The target was a NUDIX domain-containing protein from Pseudomonadota.

Target sequence: MPSQERFLPHVTVASVVKDGDRYLMVEEISNGKRVLNQPAGHLEPNESLVEAAVREVHEETGWITRATAYLGVTLITGDNGVTYIRHSFVSTAVEHQEHLTLDSNIVEAHWLSREDIIIFGVPLRHQVVLDVIDQYEAGAAVALDLVRQL

Starting binder sequence: RLTRARREFLALMRRDPELMEFARGYREFLIERSRRRRGRRPDEEEREEAERERREYARFFEELRRRFGDDYDDLLRFFNELMAQ

This is the structural model for those sequences.
Amino acid sequence: MPSQERFLPHVTVASVVKDGDRYLMVEEISNGKRVLNQPAGHLEPNESLVEAAVREVHEETGWITRATAYLGVTLITGDNGVTYIRHSFVSTAVEHQEHLTLDSNIVEAHWLSREDIIIFGVPLRHQVVLDVIDQYEAGAAVALDLVRQL
Amino acid sequence: RLTRARREFLALMRRDPELMEFARGYREFLIERSRRRRGRRPDEEEREEAERERREYARFFEELRRRFGDDYDDLLRFFNELMAQ
Repeated sequence: MPSQERFLPHVTVASVVKDGDRYLMVEEISNGKRVLNQPAGHLEPNESLVEAAVREVHEETGWITRATAYLGVTLITGDNGVTYIRHSFVSTAVEHQEHLTLDSNIVEAHWLSREDIIIFGVPLRHQVVLDVIDQYEAGAAVALDLVRQL
Repeated sequence: RLTRARREFLALMRRDPELMEFARGYREFLIERSRRRRGRRPDEEEREEAERERREYARFFEELRRRFGDDYDDLLRFFNELMAQ
């Protein structure tokens, strides 16, 4: 019975993308509810964590980004009982493809200050959303070369 | 849950209904403007307008930070809960 005995958490990636005092955020529908999150999603087969982070930003916001640093990993148990292993990256915005059709669960992408994220009127997906911004502002980002692909 | 900080916040909002109304108006302005940008970064004019609005709104943030310290983020979340009703 080997397939039943392994705990299989969901590996996800998220990106902190900053411009001035504003962060790139995604208003999305999750379990039928509107929430605010960083651009984020699951690791897919045949890609690195960095590739997944760049892909998710592009799919959810139309922004092409380049990862520049790593903010670490957070273990999260969601309200649905699923355990997420969330890897957070720092990225710079390179180009916006405004005409890109976004994923169907995306309401809109936003550039919001920290205060504006809190007061926006759409609940955060999880408190980690602000925690990683605070960690970034406190200088917790580390060199991207800690995240290796073999 | 209705903590001591949240009760004090409600008392503040009752004493200064103009502050509550301004905060509600800013939130509506923020949402409408941000959705209109459709993921673009704000341009110079949009940043200047937001900065003017933010200065008037800054008294709300400054008052909350000054009075409530470590409870600041929770009170901003509580404000959103009240606005959603």

All structures were computer models of the binder with its target, and all binding outcomes were predicted from those models rather than measured.

The first step swapped F79->L in binder helix 4, and predicted binding was about the same. Leucine packed against target I119 as phenylalanine had, suggesting that this hydrophobic contact did not require an aromatic ring. Binder R27 lost its hydrogen bond to the I119 backbone but gained contact with target F120. The starting design remained the parent sequence.

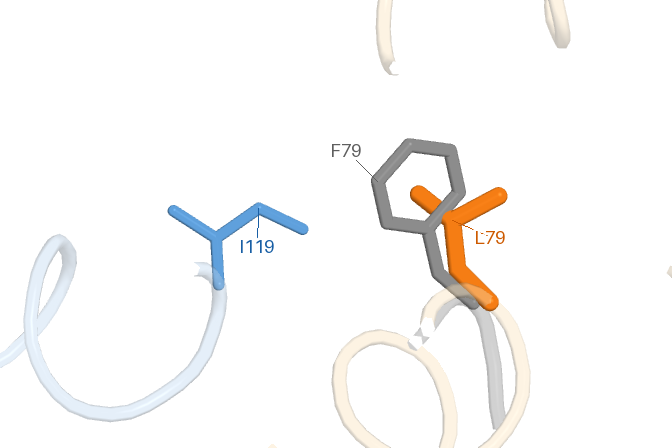
F79->L beside target I119, with the old side chain in gray, the new one in orange and the target in blue. Only one of the repeated predictions is pictured each time, with dashes for its possible hydrogen bonds; the text follows the consensus of the predictions, so the two can differ.

Step 2 combined R35->K in helix 2 with G39->P in the following loop, and came out far behind in the prediction. No reliable binding arrangement emerged. R35 had formed a salt bridge with target E27, while the G39 backbone had hydrogen-bonded to target W63, A109 and W111. Proline lacks an amide hydrogen and restricts the backbone, so it may have disrupted those bonds, although either swap could have been responsible. Neither was kept.

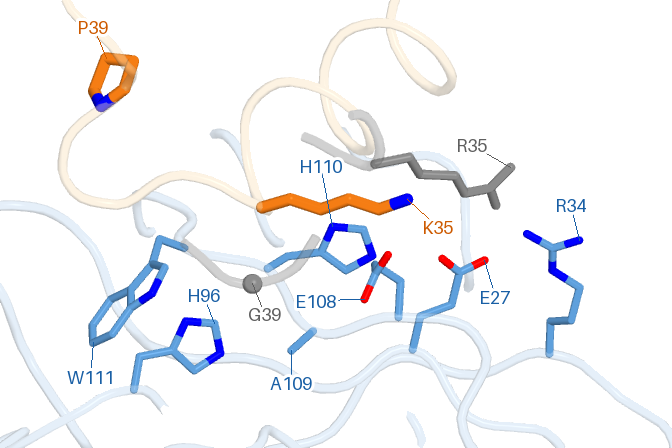
G39->P and R35->K, laid onto the parent's pose, near target E27, R34, A109 and W111.

With S34->N, R41->K, A50->L and L76->R in step 3, predicted binding was much weaker, and the binder could not be placed with confidence. S34 had hydrogen-bonded to target H110, and L76 had packed on target I118. Loop residue R41 had paired with target D19 while lying against W63 and W111, a setting that suits arginine's flat, charged end. A50 had only grazed the target. The loss could not be assigned to one swap, and the set was discarded.

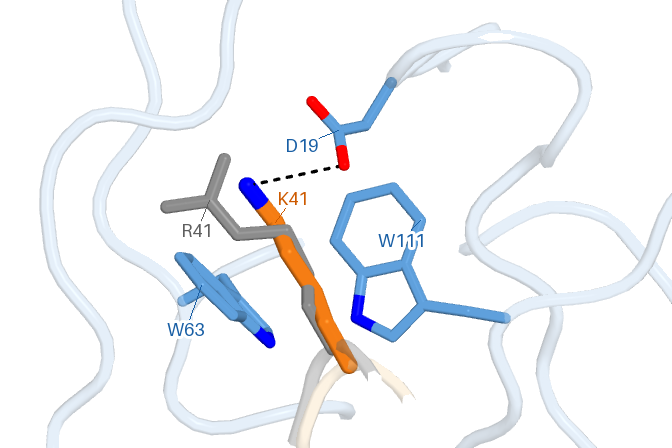
R41->K with target D19, W63 and W111.

Step 4 introduced N80->F and A84->R in helix 4, and predicted binding was stronger. Phenylalanine gave up asparagine's hydrogen bond to the target I118 backbone but still packed on I119, which binder L30 now also reached. R84 brushed target G121, where alanine had made no lasting contact. Fuller coverage of the hydrophobic I119 may have helped. This variant became the parent sequence.

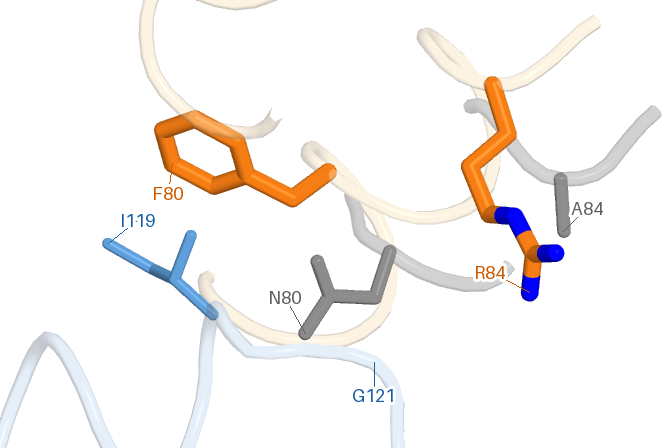
N80->F and A84->R near target I119 and G121, with the old binder laid onto the new pose.

The swaps I31->M, S34->I, R65->N and R84->S put step 5 well behind in the prediction. M31 lost isoleucine's packing on target F120, and I34 touched F120 instead of hydrogen-bonding to H110. N65 and S84 made no persistent contacts. Binder L30 also left F120 and R35 lost target E27, so a general loosening of helix 2 was a plausible cause. The parent sequence stayed.

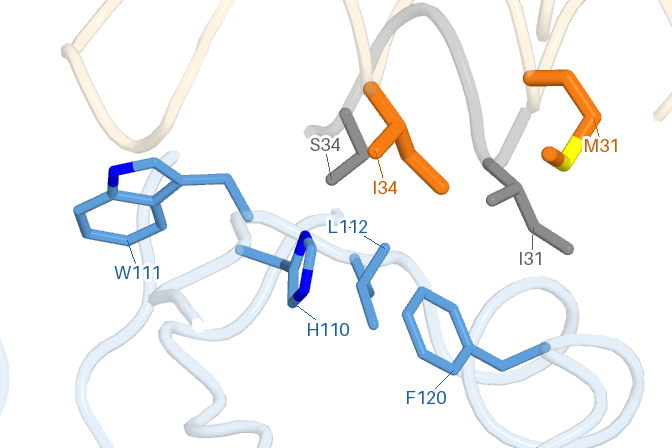
S34->I and I31->M near target H110, W111, L112 and F120.

In step 6, R35->N alone made predicted binding far weaker and left no dependable pose. The short, neutral asparagine could not reproduce the salt bridge to target E27. Arginine therefore appeared valuable here despite lying near the positively charged target R34, and it was retained.

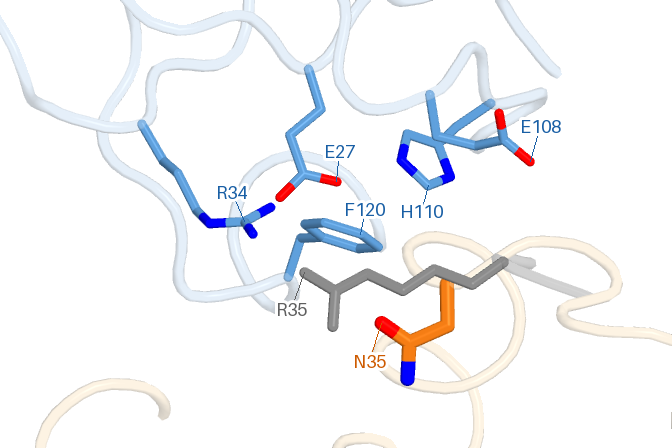
R35->N, laid onto the parent's pose, near target E27, R34 and H110.

Step 7 paired M20->F with the reversion F80->N and came out behind in the prediction. Binder position 20 had no regular target contact in either form. N80 packed on target I119 and hydrogen-bonded to the G121 backbone, but binder L30 lost its contact with I119. This was consistent with F80 having helped in step 4, although an indirect effect of M20->F could not be excluded. Both swaps were dropped.

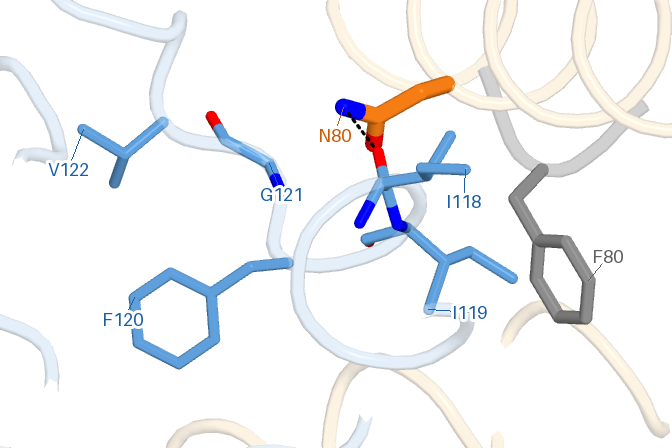
F80->N beside the target segment from I118 to V122.

Step 8 made the single swap R27->Y in helix 2, and predicted binding was much weaker. Arginine had packed on target I119 and hydrogen-bonded to its backbone, whereas tyrosine found no stable contact. The binder shifted, pulling Y26 off target D116 and I119, and L30 off D116. Since losing the hydrogen bond had been tolerated in step 1, a poor fit of the rigid ring was a likelier explanation. R27 was kept.

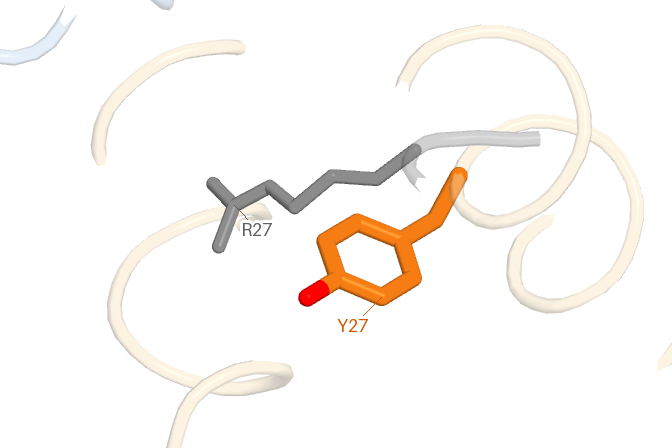
R27->Y, with the old binder laid onto the new pose and no target residue close enough to be drawn.

E53->A, in helix 3, brought step 9 out ahead in the prediction. Neither residue made sustained contact with the target, so the contacts did not explain the gain. Alanine favors helices and may have steadied the binder's own fold. The swap entered the parent sequence.

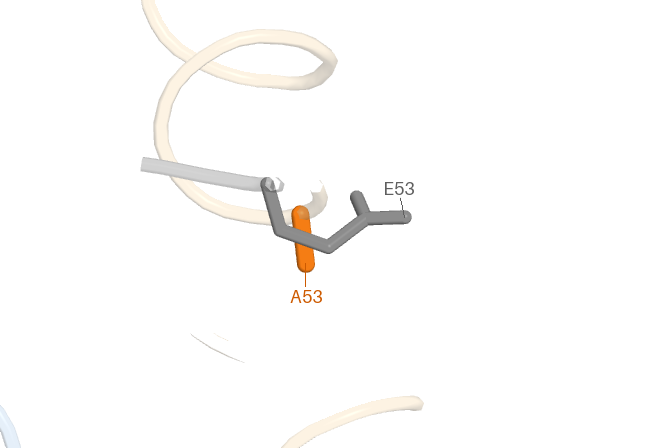
E53->A, with no target residue close enough to be drawn.

Step 10 applied R65->N by itself in helix 3, and predicted binding was essentially unchanged. The salt bridge to target E115 disappeared, as did one between binder R54 and target D116. These pairs seemed dispensable, which also made R65->N an unlikely sole cause of the loss in step 5. The parent sequence was left as it was.

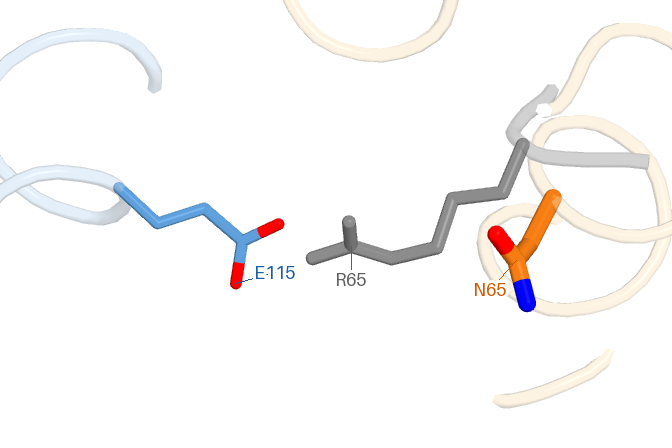
R65->N beside target E115.

After S34->H in step 11, predicted binding was far weaker, with no convincing placement of the binder. Serine had both touched and hydrogen-bonded to target H110. Histidine can also form hydrogen bonds, but its ring probably did not fit the space or geometry that suited a small hydroxyl group. Serine stayed.

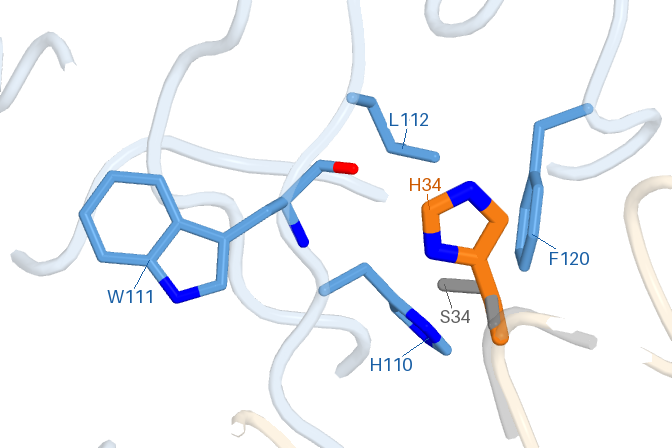
S34->H among target H110, W111, L112 and F120.

Step 12, with Y72->F and L76->Y in helix 4, fell far behind in the prediction. Without the tyrosine hydroxyl, position 72 lost its hydrogen bond to target E115, along with its packing there. L76 had fitted against target E115, I118 and I119, but the bulkier tyrosine reached only I118. Binder L30 lost I119 as well. Either swap may have unsettled this patch, and neither was carried forward.

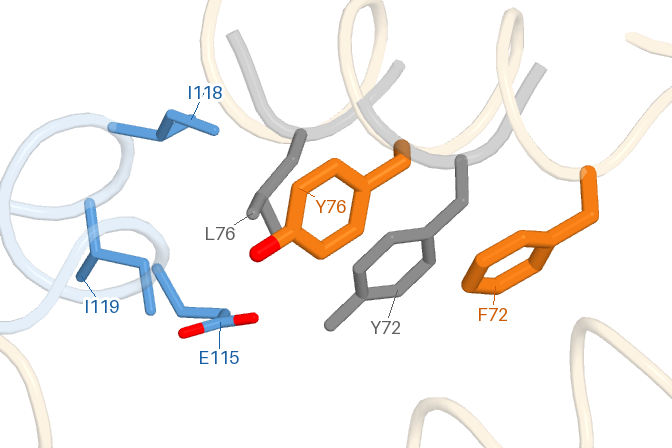
L76->Y and Y72->F with target E115, I118 and I119.

Step 13 combined R77->E and F80->H, and predicted binding was again much weaker. E77 lost arginine's packing on target I118. H80 hydrogen-bonded to the I118 backbone and touched I118 and G121, but no longer covered I119. Reduced hydrophobic packing may have outweighed the new bond, though the two swaps could not be separated. The parent sequence was retained.

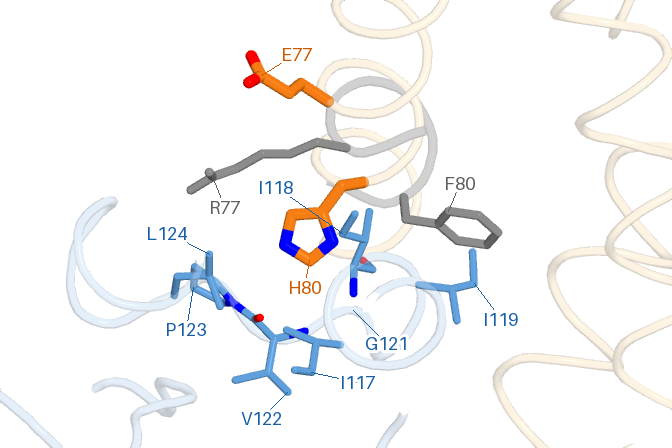
F80->H and R77->E along the target segment from I117 to L124.

In step 14, R6->Q, F22->L, R38->G and F80->D together gave stronger predicted binding. Binder positions 6 and 22 lay outside the interface. G38 gave up arginine's packing on target E108 and only skimmed the strand from E108 to W111. D80 kept contact with target I119 and added a hydrogen bond to the G121 backbone, so an aromatic ring was not obligatory there. Binder S34 gained contact with target F120, and R41 traded packing on W111 for a hydrogen bond to the target A93 backbone. Glycine may have let the loop settle differently, but no swap could be credited alone. All four joined the parent sequence.

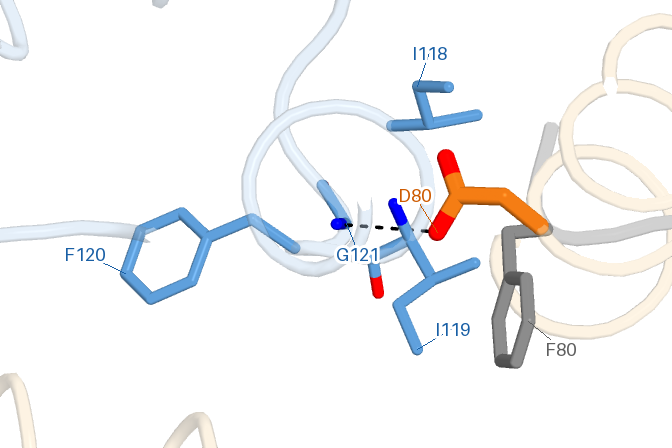
F80->D with target I118, I119, F120 and G121.

Step 15 made the swaps S34->Y and R41->N and came out far behind in the prediction. Y34 hydrogen-bonded to target R22 and the W111 backbone and packed on L112 and F120, but the bond to H110 was gone. N41 reduced the salt bridge with target D19 to a hydrogen bond. Binder R40, P42 and E46 also lost contacts, suggesting that the new interactions came at the cost of the loop's seating. The variant was set aside.

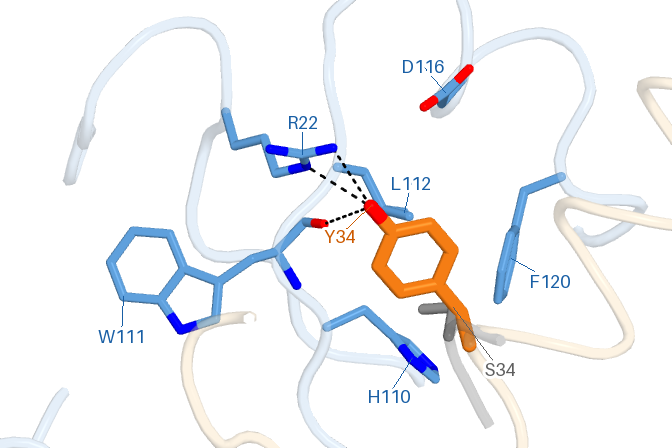
S34->Y near target R22, H110, W111, L112 and F120.

Predicted binding was much weaker with P42->R, Y72->E, D73->E and R84->E in step 16. The binder adopted a different pose, in which E72 left target E115 and took over the salt bridge to R114 from position 73. R42 lost proline's packing on target R22 and W111, and E84 lost arginine's on G121 and P123. With both the loop and helix 4 altered, the cause remained unresolved. None of the swaps was kept.

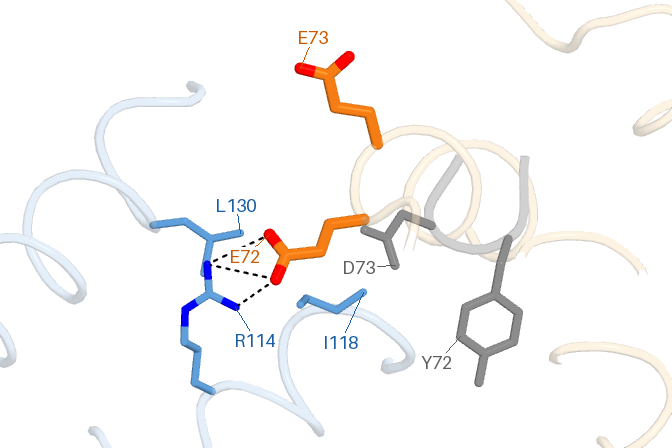
Y72->E and D73->E near target R114, I118 and L130, with the old binder laid onto the new pose.

Step 17 introduced S34->N, P42->A, R54->E and D80->T, and also landed far behind in the prediction. N34 lost the hydrogen bond to target H110, and A42 lost contact with the target. E54 paired with target R22 instead of E115 and D116, a charge reversal that probably made the acidic pair a poor partner. T80 still packed on I119 but bonded to the I118 backbone rather than that of G121. Any of these could have contributed, and the parent sequence stood.

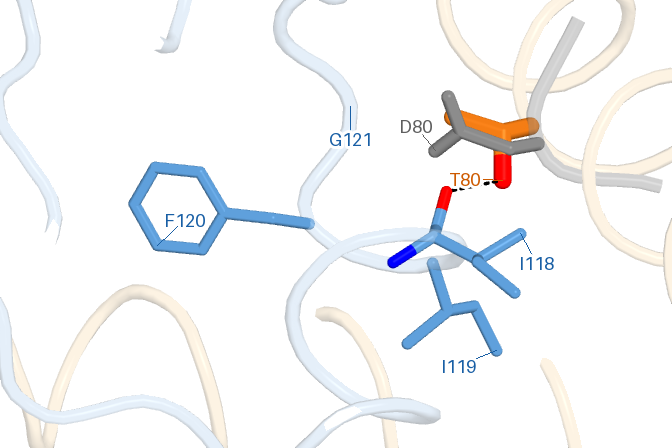
D80->T with target I118, I119, F120 and G121.

For L30->K, S34->H, R40->L and D80->W in step 18, predicted binding was far weaker. K30 bonded to target S113 and D116 but abandoned leucine's hydrophobic contacts with I119 and F120. H34 made no lasting contact, L40 left target E98, and W80 kept I119 without the G121 bond. The binder shifted and Y26 lost its hold. S34->H had been damaging alone and might have sufficed here. These swaps were discarded.

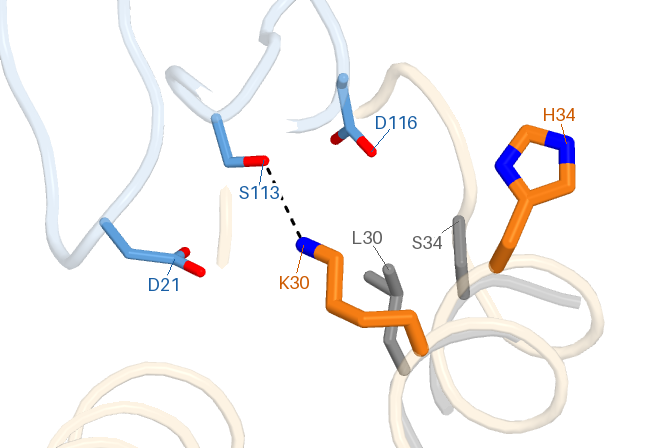
L30->K and S34->H near target D21, S113 and D116, with the old binder laid onto the new pose.

The best design overall was the parent sequence from step 14, carrying R6->Q, F22->L, R38->G, E53->A, N80->D and A84->R. It came out far ahead of the starting design in the prediction, with a confidently modeled interface.

Final binder sequence: RLTRAQREFLALMRRDPELMELARGYREFLIERSRRRGGRRPDEEEREEAERARREYARFFEELRRRFGDDYDDLLRFFDELMRQ

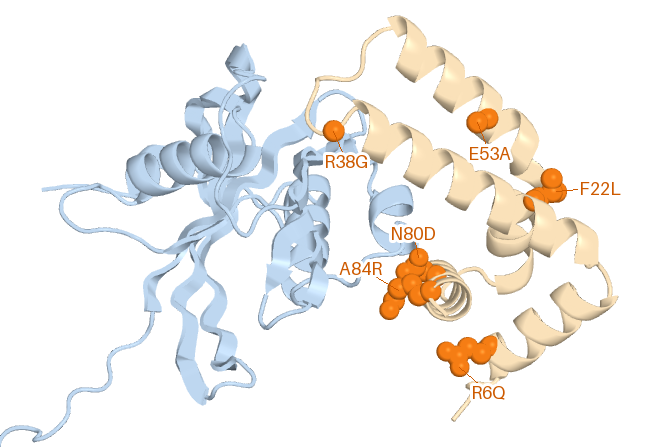
The final complex, with the target in pale blue, the binder in pale orange and side chains that differ from the start as orange spheres.

Taken together, the predictions favored a binder that covered target I118, I119 and F120 with hydrophobic side chains, supplied by L30, I31, F61, L76 and either phenylalanine or leucine at 79. Around these, binder Y26 and Y72 hydrogen-bonded to target D116 and E115, and D73 paired with R114. Position 80 touched I119 in every improved design, as phenylalanine or aspartate. A second anchor came from the binder loop, with the G39 backbone bonded to the target strands, R41 paired with D19 and P42 resting on W111.

The clearest preferences, each supported by a single swap, were for arginine at binder position 27 beside the I119 backbone, a small serine at 34 facing H110, and arginine at 35 opposite target E27. The salt bridge from position 65 appeared optional. The predictions argued against enlarging S34 or replacing R27 or R35 and, on the weaker evidence of combined swaps, against proline at 39, shortening R41, or placing charged residues at 30 and 76.